# Side-chain edits in a nanobody directed at a DUF5655 protein

The target is a DUF5655 domain-containing protein from Sphingobacteriaceae.

Target sequence: MKDRVIKNDWRTFDMPELCEVAKMNRALSKEEYQLLVCGFKPRDMDDRWFLYVQNDWVFLHRSWTGHCIFKLKLEVSSDNVILTDIHINRDSDQYRSVNLEADKDEVNSILTSLLGLIRSSFC

Starting nanobody, numbered sequentially and not by an antibody scheme: EVKLVESGGGLVQPGGSLRLSCAASGSGVSLLLMGWYRQTPGKQRDLVADILRSGIMGYGDSVKGRFTISRDNTKNTVYLQMNSLKPEDTAVYYCYGVDSDDDAYWGQGTQVTVSS

Co-folded model of the target and the binder:
């Protein structure tokens, strides 16, 4: 059994105080949730994201700089797993996007891609 | 287009010192992260050192205590002071940088050879 990825497996910096908070409301299947909590550690220089789950939060860090660009709140119930809130880095020295809907689309794309990679690695 | 130009490589005896420089040029680019990787033939590039615009530094385990990274943000230039050089430090040293859009840039590399 492969150990889950944890914060100290990579260089990370916390989300800055200058951030935007918005609703995400993405539903996850139980399988997707189980994969997500495994996390993702970059395999090589072409992987751009480090992902870990801690205390009902999903953290997305740029692999090169270690900056936390997104974090998402998990709400887990017996019937449902939902990513309810997204926190988005708004420090222009770390992340230059200012478009909320583009950021949500980007996060959805990142999560879909990483879940596929985690699934293929047999967490 | 961002261009990274390394200088300062060469041949040095064990125990000697070299100082590498890397200057970034290009329209309006400001690099969040600058640093060096090194590569020996047939191997992947290994992190030597990097430095964020804020001044926070990272070092590979094999160079910690011997190498010092610094940067001049006004010149978009990063420096690597390499002291107590060993034959194992022989490699091509590649400057790299990352901007706020997560785009990475690489220099052409400079050879460092540590040999008697």
């Amino acid at each position: 059994m492969k150990d889950r990825v944890i914060k100290n497996d990579w260089r990370t910096f916390d989300m800055p105080e200058l951030c935007e908070v918005a609703k995400m409301n993405r539903a996850l299947s139980k399988e997707e949730y189980q994969l997500l909590v495994c996390g993702f550690k970059p395999r090589d220089m072409d992987d751009r994201w480090f992902l870990y789950v801690q205390n009902d939060w999903v953290f997305l860090h740029r692999s090169w700089t270690g900056h936390c660009i997104f974090k998402l709140k998990l709400e887990v119930s017996s019937d449902n797993v939902i990513l309810t809130d997204i926190h988005i880095n708004r420090d222009s020295d770390q992340y230059r996007s200012v478009n909320l809907e583009a950021d949500k689309d980007e996060v959805n794309s990142i999560l879909t891609s990483l879940l596929g990679l985690i699934r293929s690695s047999f967490c | 287009e961002v261009k990274l130009v390394e200088s300062g490589g060469g041949l040095v005896q064990p125990g000697g010192s070299l100082r590498l420089s890397c200057a970034a040029s290009g329209s309006g680019v400001s690099l969040l992260l600058m640093g060096w990787y090194r590569q020996t033939p047939g191997k992947q590039r290994d992190l030597v050192a990097d430095i964020l615009r804020s001044g926070i530094m990272g070092y590979g385990d094999s160079v910690k205590g011997r190498f010092t990274i610094s940067r001049d943000n006004t010149k978009n230039t990063v420096y690597l002071q390499m002291n107590s050089l060993k034959p194992e430090d022989t490699a091509v040293y590649y400057c790299y940088g990352v901007d706020s859009d997560d785009d990475a840039y690489w220099g052409q590399g400079t050879q460092v050879t540590v040999s008697s």

All complexes described here are modelled, and the binding outcomes drawn from them are predictions, not measurements.

1. The edit D101G removes a CDR3 side chain that rests against target R96. The variant is predicted to associate about as readily as the starting design, which remains the current lead. G101 only grazes target R62 and R96, and binder S100 stops packing on R96. However, binder D99 and D103 form salt bridges to that arginine, and binder A104 meets target W64. Neighbouring residues appear to compensate for the missing aspartate.

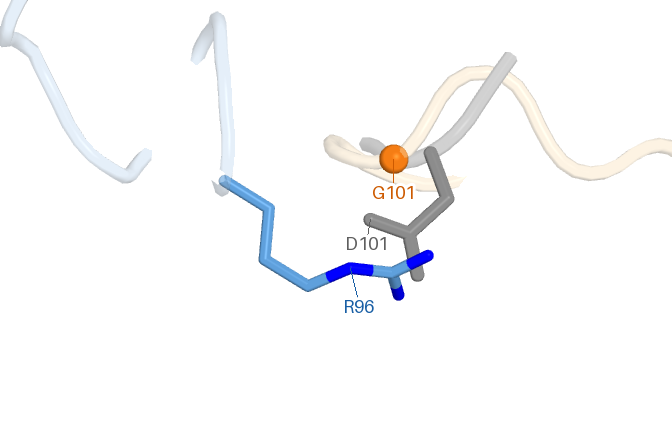
D101G beside target R96, with the old side chain in gray, the new one in orange and the target in blue. Dashes in these pictures mark polar contacts in a single prediction; the discussion ignores those that don't recur across predictions.

2. D50K reverses the charge of a CDR2 aspartate that forms a salt bridge with target R11. The model expects binding to fall sharply, and the edit is dropped. The variant cannot be placed reliably on the target. The likely cause is that lysine both breaks the ion pair and brings a positive charge close to the arginine.

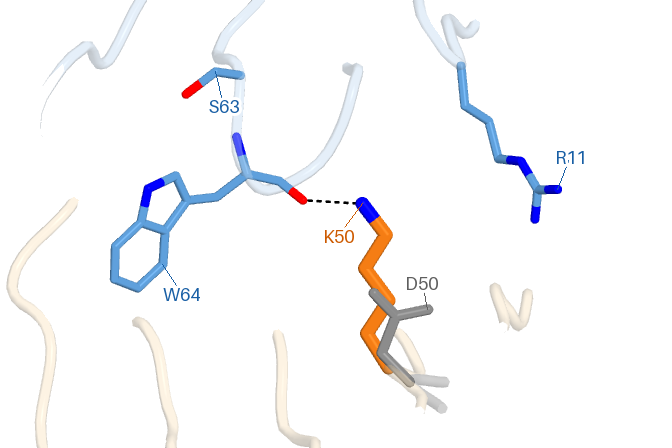
D50K with target R11, S63 and W64.

3. D50A/L52I/Y96L alters three binder contacts: D50 pairs with target R11, L52 lies against target F13 and T65, and Y96 rests on target W64. This binder is a far weaker predicted hit than the current lead and is set aside. No dependable binding arrangement emerges. Loss of the salt bridge is a plausible contributor, although its effect cannot be separated from those of the other edits.

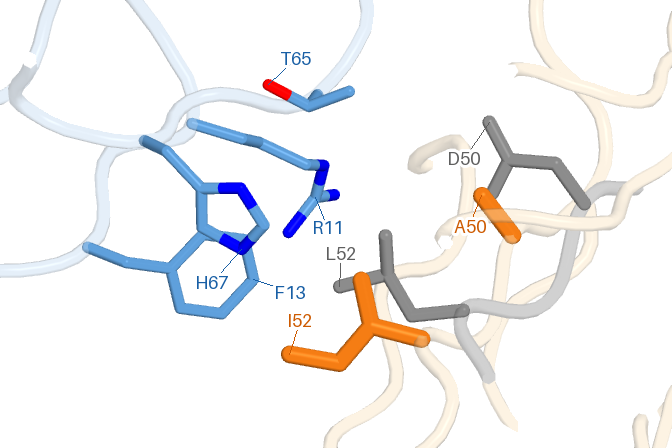
L52I and D50A near target R11, F13, T65 and H67.

4. L33W/S100Q/D101Y enlarges binder L33, which packs against target W64 and T65, along with S100 and D101, which both touch target R96, the serine also by a hydrogen bond. The predicted binding outlook is strongly negative, so the current lead stands. The model finds no convincing complex. The larger side chains may crowd the interface, but none can be blamed individually.

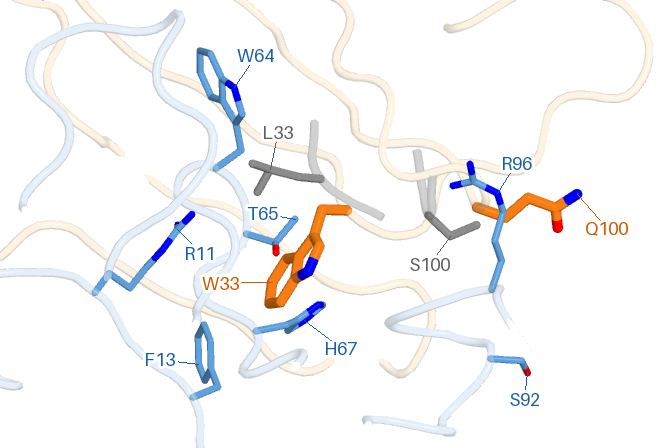
L33W and S100Q among target residues including W64, T65 and R96.

5. L52Y places a phenol ring where a CDR2 leucine touches target F13 and T65. The variant is predicted to associate more readily than the current lead and replaces it. Y52 keeps both contacts, packs against target R11, and hydrogen-bonds to R11 and the T65 backbone. Other contacts shift, with binder D102 losing its salt bridge to target R62. Tyrosine probably suits this site because it offers both a broad packing surface and a polar tip.

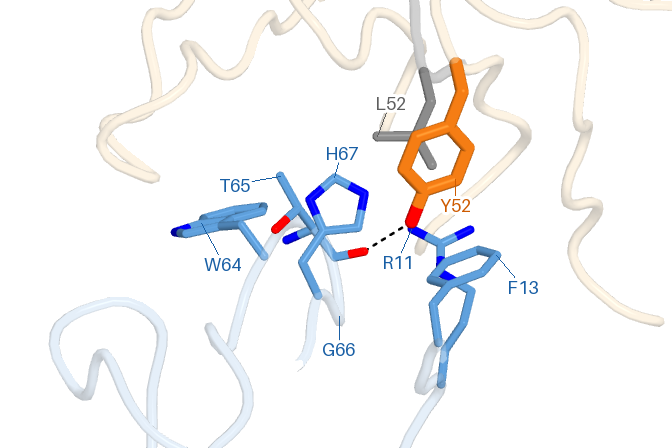
L52Y with target R11, F13, T65 and their neighbours.

6. L32I changes the branching of a CDR1 residue that sits against target D93. The model expects binding to rise, and I32 joins Y52 in the current lead. Isoleucine touches the same aspartate, while binder framework residue R45 gains a contact with target M45. These small differences do not clearly explain the improvement.

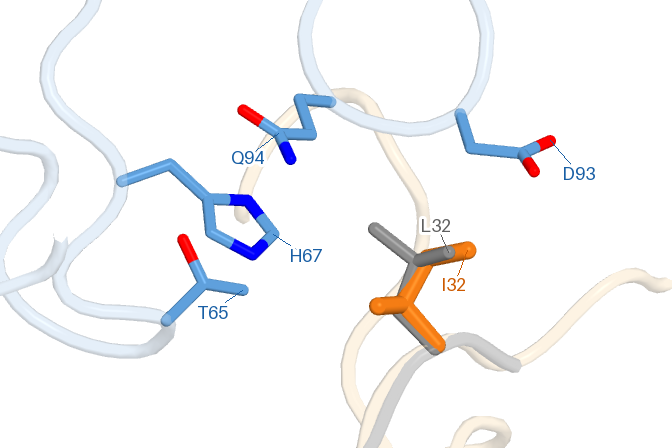
L32I near target T65, H67, D93 and Q94.

7. S100Y puts an aromatic ring in place of the CDR3 serine that hydrogen-bonds to target R96. The resulting binder is predicted to be a hit comparable to the current lead, and serine is retained. Y100 packs against target D93, Q94 and R96, and binder I32 reaches target T65, H67 and Q94. Meanwhile, binder R53 loses its salt bridge to target D93, and binder R45 and V98 lose packing on target M45 and T65, respectively. The gains and losses seem to cancel.

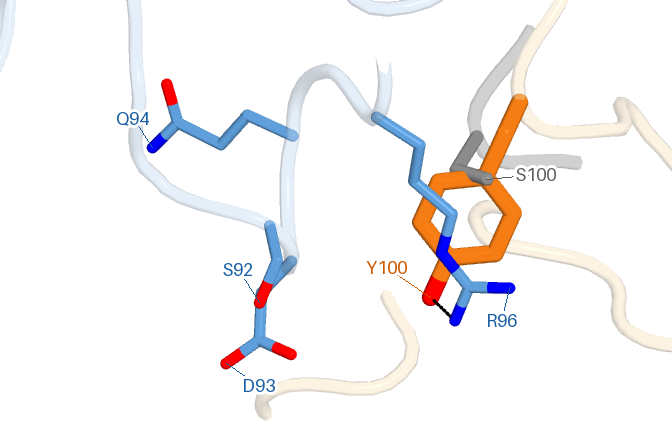
S100Y beside target S92, D93, Q94 and R96.

8. D50V/R53Y/D103S neutralises three binder residues that form salt bridges with target R11, D93 and R48, respectively. The computed outlook for binding is much poorer, and the edits are discarded. No reliable docking geometry is found. The result suggests that these charge pairs matter collectively, without showing how much each contributes.

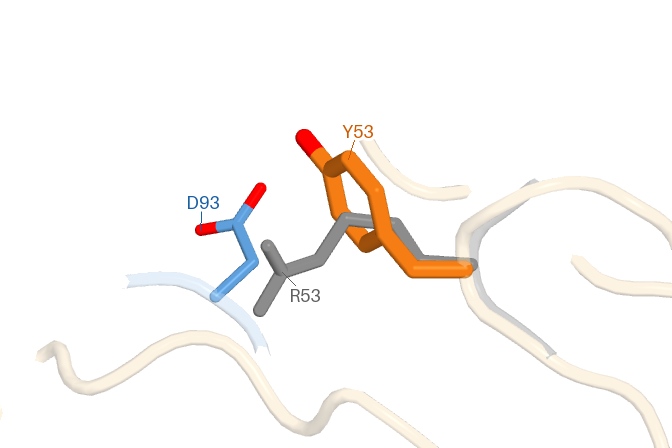
R53Y near target D93, with the variant laid onto the earlier design's pose.

9. Y52F/V98I/S100G removes the binder hydroxyl at 52, where tyrosine bonds to target R11 and T65, enlarges V98, which touches target W64 and T65, and trims S100, which bonds to target R96. The variant is predicted to associate less readily than the current lead and is not kept. F52 preserves the packing but makes neither hydrogen bond, I98 retains only target W64, and G100 merely brushes target Q94 and R96. Lost polar contacts are a reasonable explanation, though no single edit is isolated.

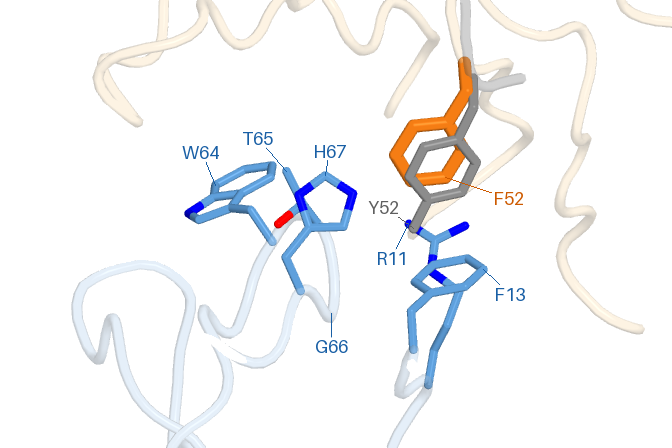
Y52F among target residues including R11, F13 and T65.

10. D50Y/R53E/V98F replaces the binder's salt-bridge partners for target R11 and D93, together with the valine lying on target W64 and T65. The model expects binding to drop steeply, leaving the current lead in place. The variant has no well-defined position on the target. Plausibly, the R11 pairing is lost, E53 repels target D93, and F98 is too bulky, but their shares are unknown.

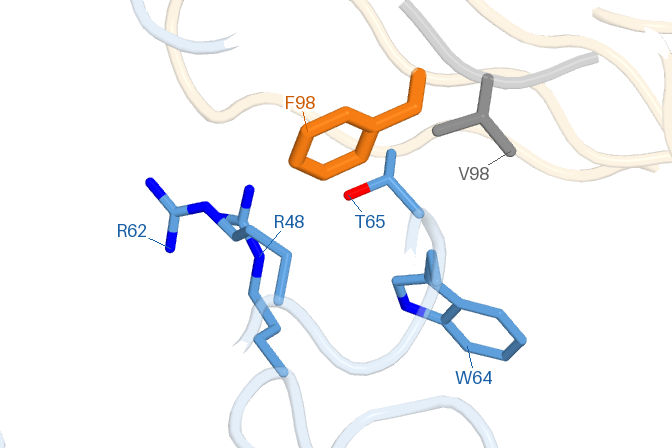
V98F with target R48, R62, W64 and T65.

11. L33E/Y52R/A104I introduces charges at binder L33, now only lightly touching target R11, W64 and T65, and at Y52, which engages target R11, F13 and T65. It also enlarges binder A104 beside target W64. This binder is predicted to be a far weaker hit than the current lead and is rejected. The modelled complex is too uncertain to supply contacts. Arginine at 52 could be repelled by target R11, although the accompanying edits leave this unproven.

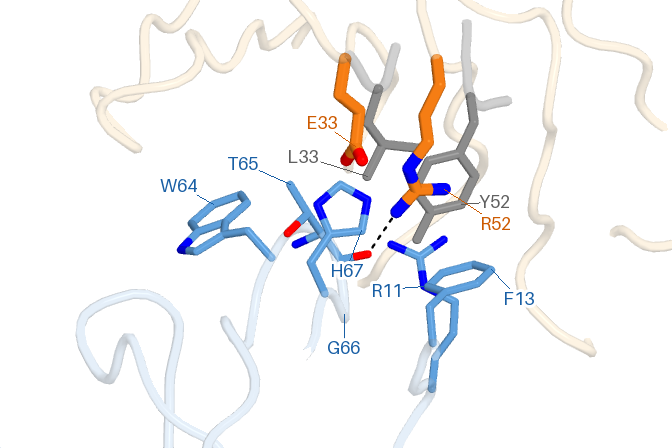
Y52R and L33E near target R11, F13, W64 and T65.

12. D50Q/V98F/D99Y substitutes an amide for the binder aspartate paired with target R11. It also adds rings at V98, which packs on target W64 and T65, and at D99, which skims target T65 and R96. The predicted binding outlook is strongly unfavourable, and nothing is carried forward. Again no trustworthy pose results. Glutamine cannot reproduce the ion pair, and adjacent rings may overfill the space beside the target loop; either could contribute.

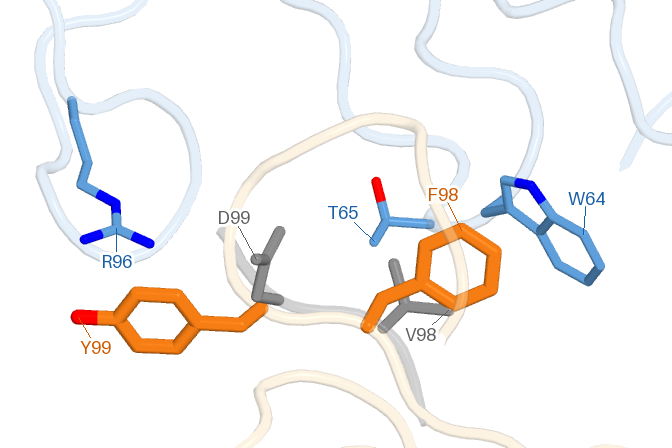
V98F and D99Y superimposed on the earlier design's pose, with target W64, T65 and R96.

13. S54N/S100T/A104I changes binder S54 in CDR2, which has no steady target contact, S100, which bonds to target R96, and A104, which touches target W64. The variant is predicted to associate more readily, and all three edits enter the current lead. N54 still lacks a steady partner, and I104 stays on W64. T100 packs against target D93 and R96 and bonds through its backbone to target R62, while binder I32, D101 and D102 each lose a contact. Modest added bulk in CDR3 may improve the fit, but the credit belongs to the set.

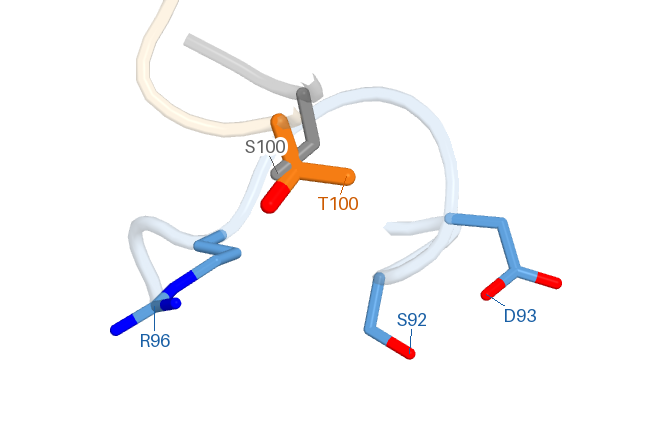
S100T beside target S92, D93 and R96.

14. L33I/Y52F/I56F alters binder L33, at the fringe of target R11, W64 and T65, Y52, hydrogen-bonded to target R11 and T65, and I56, which lies on target F13. The model expects binding to fall, so the current lead is unchanged. I33 packs on T65 and F56 on F13, while F52 keeps its packing without the hydrogen bonds. The parallel with trial 9 suggests that the tyrosine hydroxyl matters, although both trials include other edits.

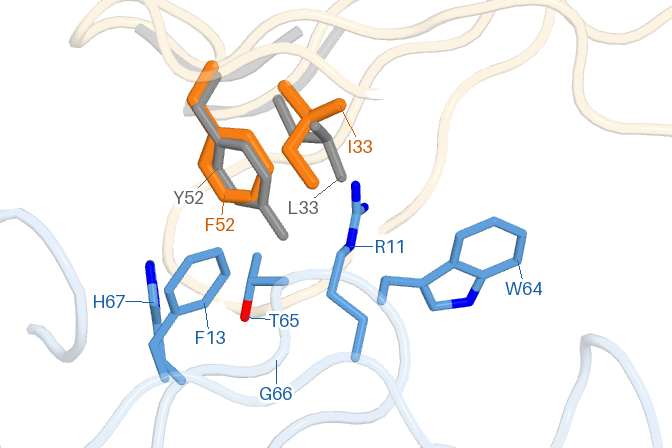
Y52F and L33I with target R11, F13, W64 and T65.

15. S30D/I56T/Y96F edits binder S30 in CDR1, which has no persistent partner, I56, which touches target F13, and Y96, which rests on target W64. This binder is a stronger predicted hit and becomes the current lead. Neither D30 nor T56 makes a steady contact, F96 stays on W64, and binder D102 regains its salt bridge to target R62. The hydroxyl at 96 and the packing at 56 seem dispensable here, but the contacts do not identify which edit helps.

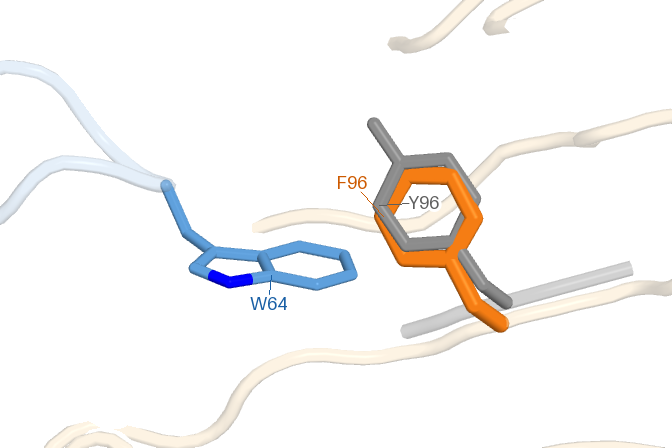
Y96F against target W64.

16. Y52E exchanges for a carboxylate the binder ring that packs on target R11, F13 and T65 and carries the hydroxyl bonded to R11 and T65. The computed binding outlook is strongly negative, and tyrosine stays. E52 makes only a hydrogen bond to target H67, and binder T100 loses its backbone bond to target R62. Despite its charge, glutamate forms no salt bridge with R11, which suggests that this position depends on packing that an acid cannot supply.

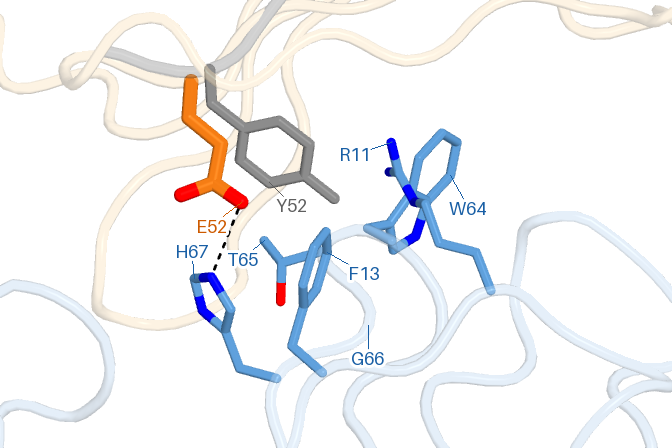
Y52E among target residues including R11, F13, T65 and H67.

The best design overall comes from trial 15. It carries S30D/L32I/L52Y/S54N/I56T/Y96F/S100T/A104I and is predicted to bind far better than the starting nanobody, with a confidently modelled interface.

Final sequence: EVKLVESGGGLVQPGGSLRLSCAASGSGVDLILMGWYRQTPGKQRDLVADIYRNGTMGYGDSVKGRFTISRDNTKNTVYLQMNSLKPEDTAVYYCFGVDTDDDIYWGQGTQVTVSS

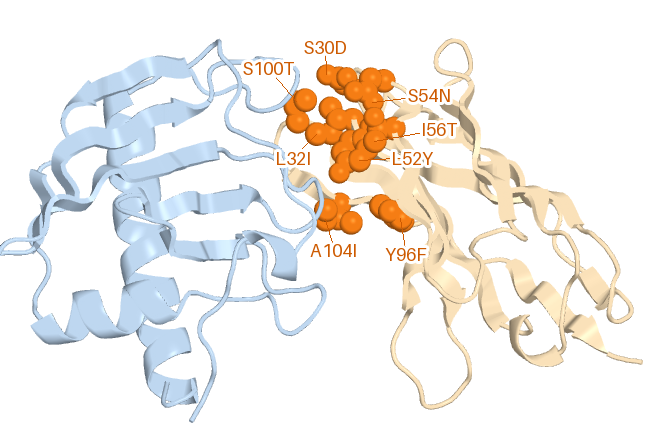
The whole final complex, with the target in pale blue, the binder in pale orange and side chains that differ from the start as orange spheres.

The predictions favor, most clearly, a CDR2 that meets target R11 with aspartate at 50 and tyrosine at 52. The aspartate supplies the salt bridge, while the tyrosine covers target R11, F13 and T65 and adds hydrogen bonds. Around target W64, T65 and M45, the favored binder surface is largely hydrophobic: I32 and L33 in CDR1, F96, V98 and I104 in CDR3, and Y37 and W106 in the framework. Complementary charges complete the interface, with binder R53 facing target D93 and binder D102 facing target R48 and R62, although neither is tested alone. Binder positions 100 and 101 appear more tolerant, and the best design uses threonine at 100 against target D93 and R96.

The predictions disfavor replacing binder D50, since every variant lacking it fares far worse, and they likewise disfavor a charge at 52. On evidence from combined edits only, they also argue against removing the Y52 hydroxyl, replacing R53, or introducing phenylalanine at 98.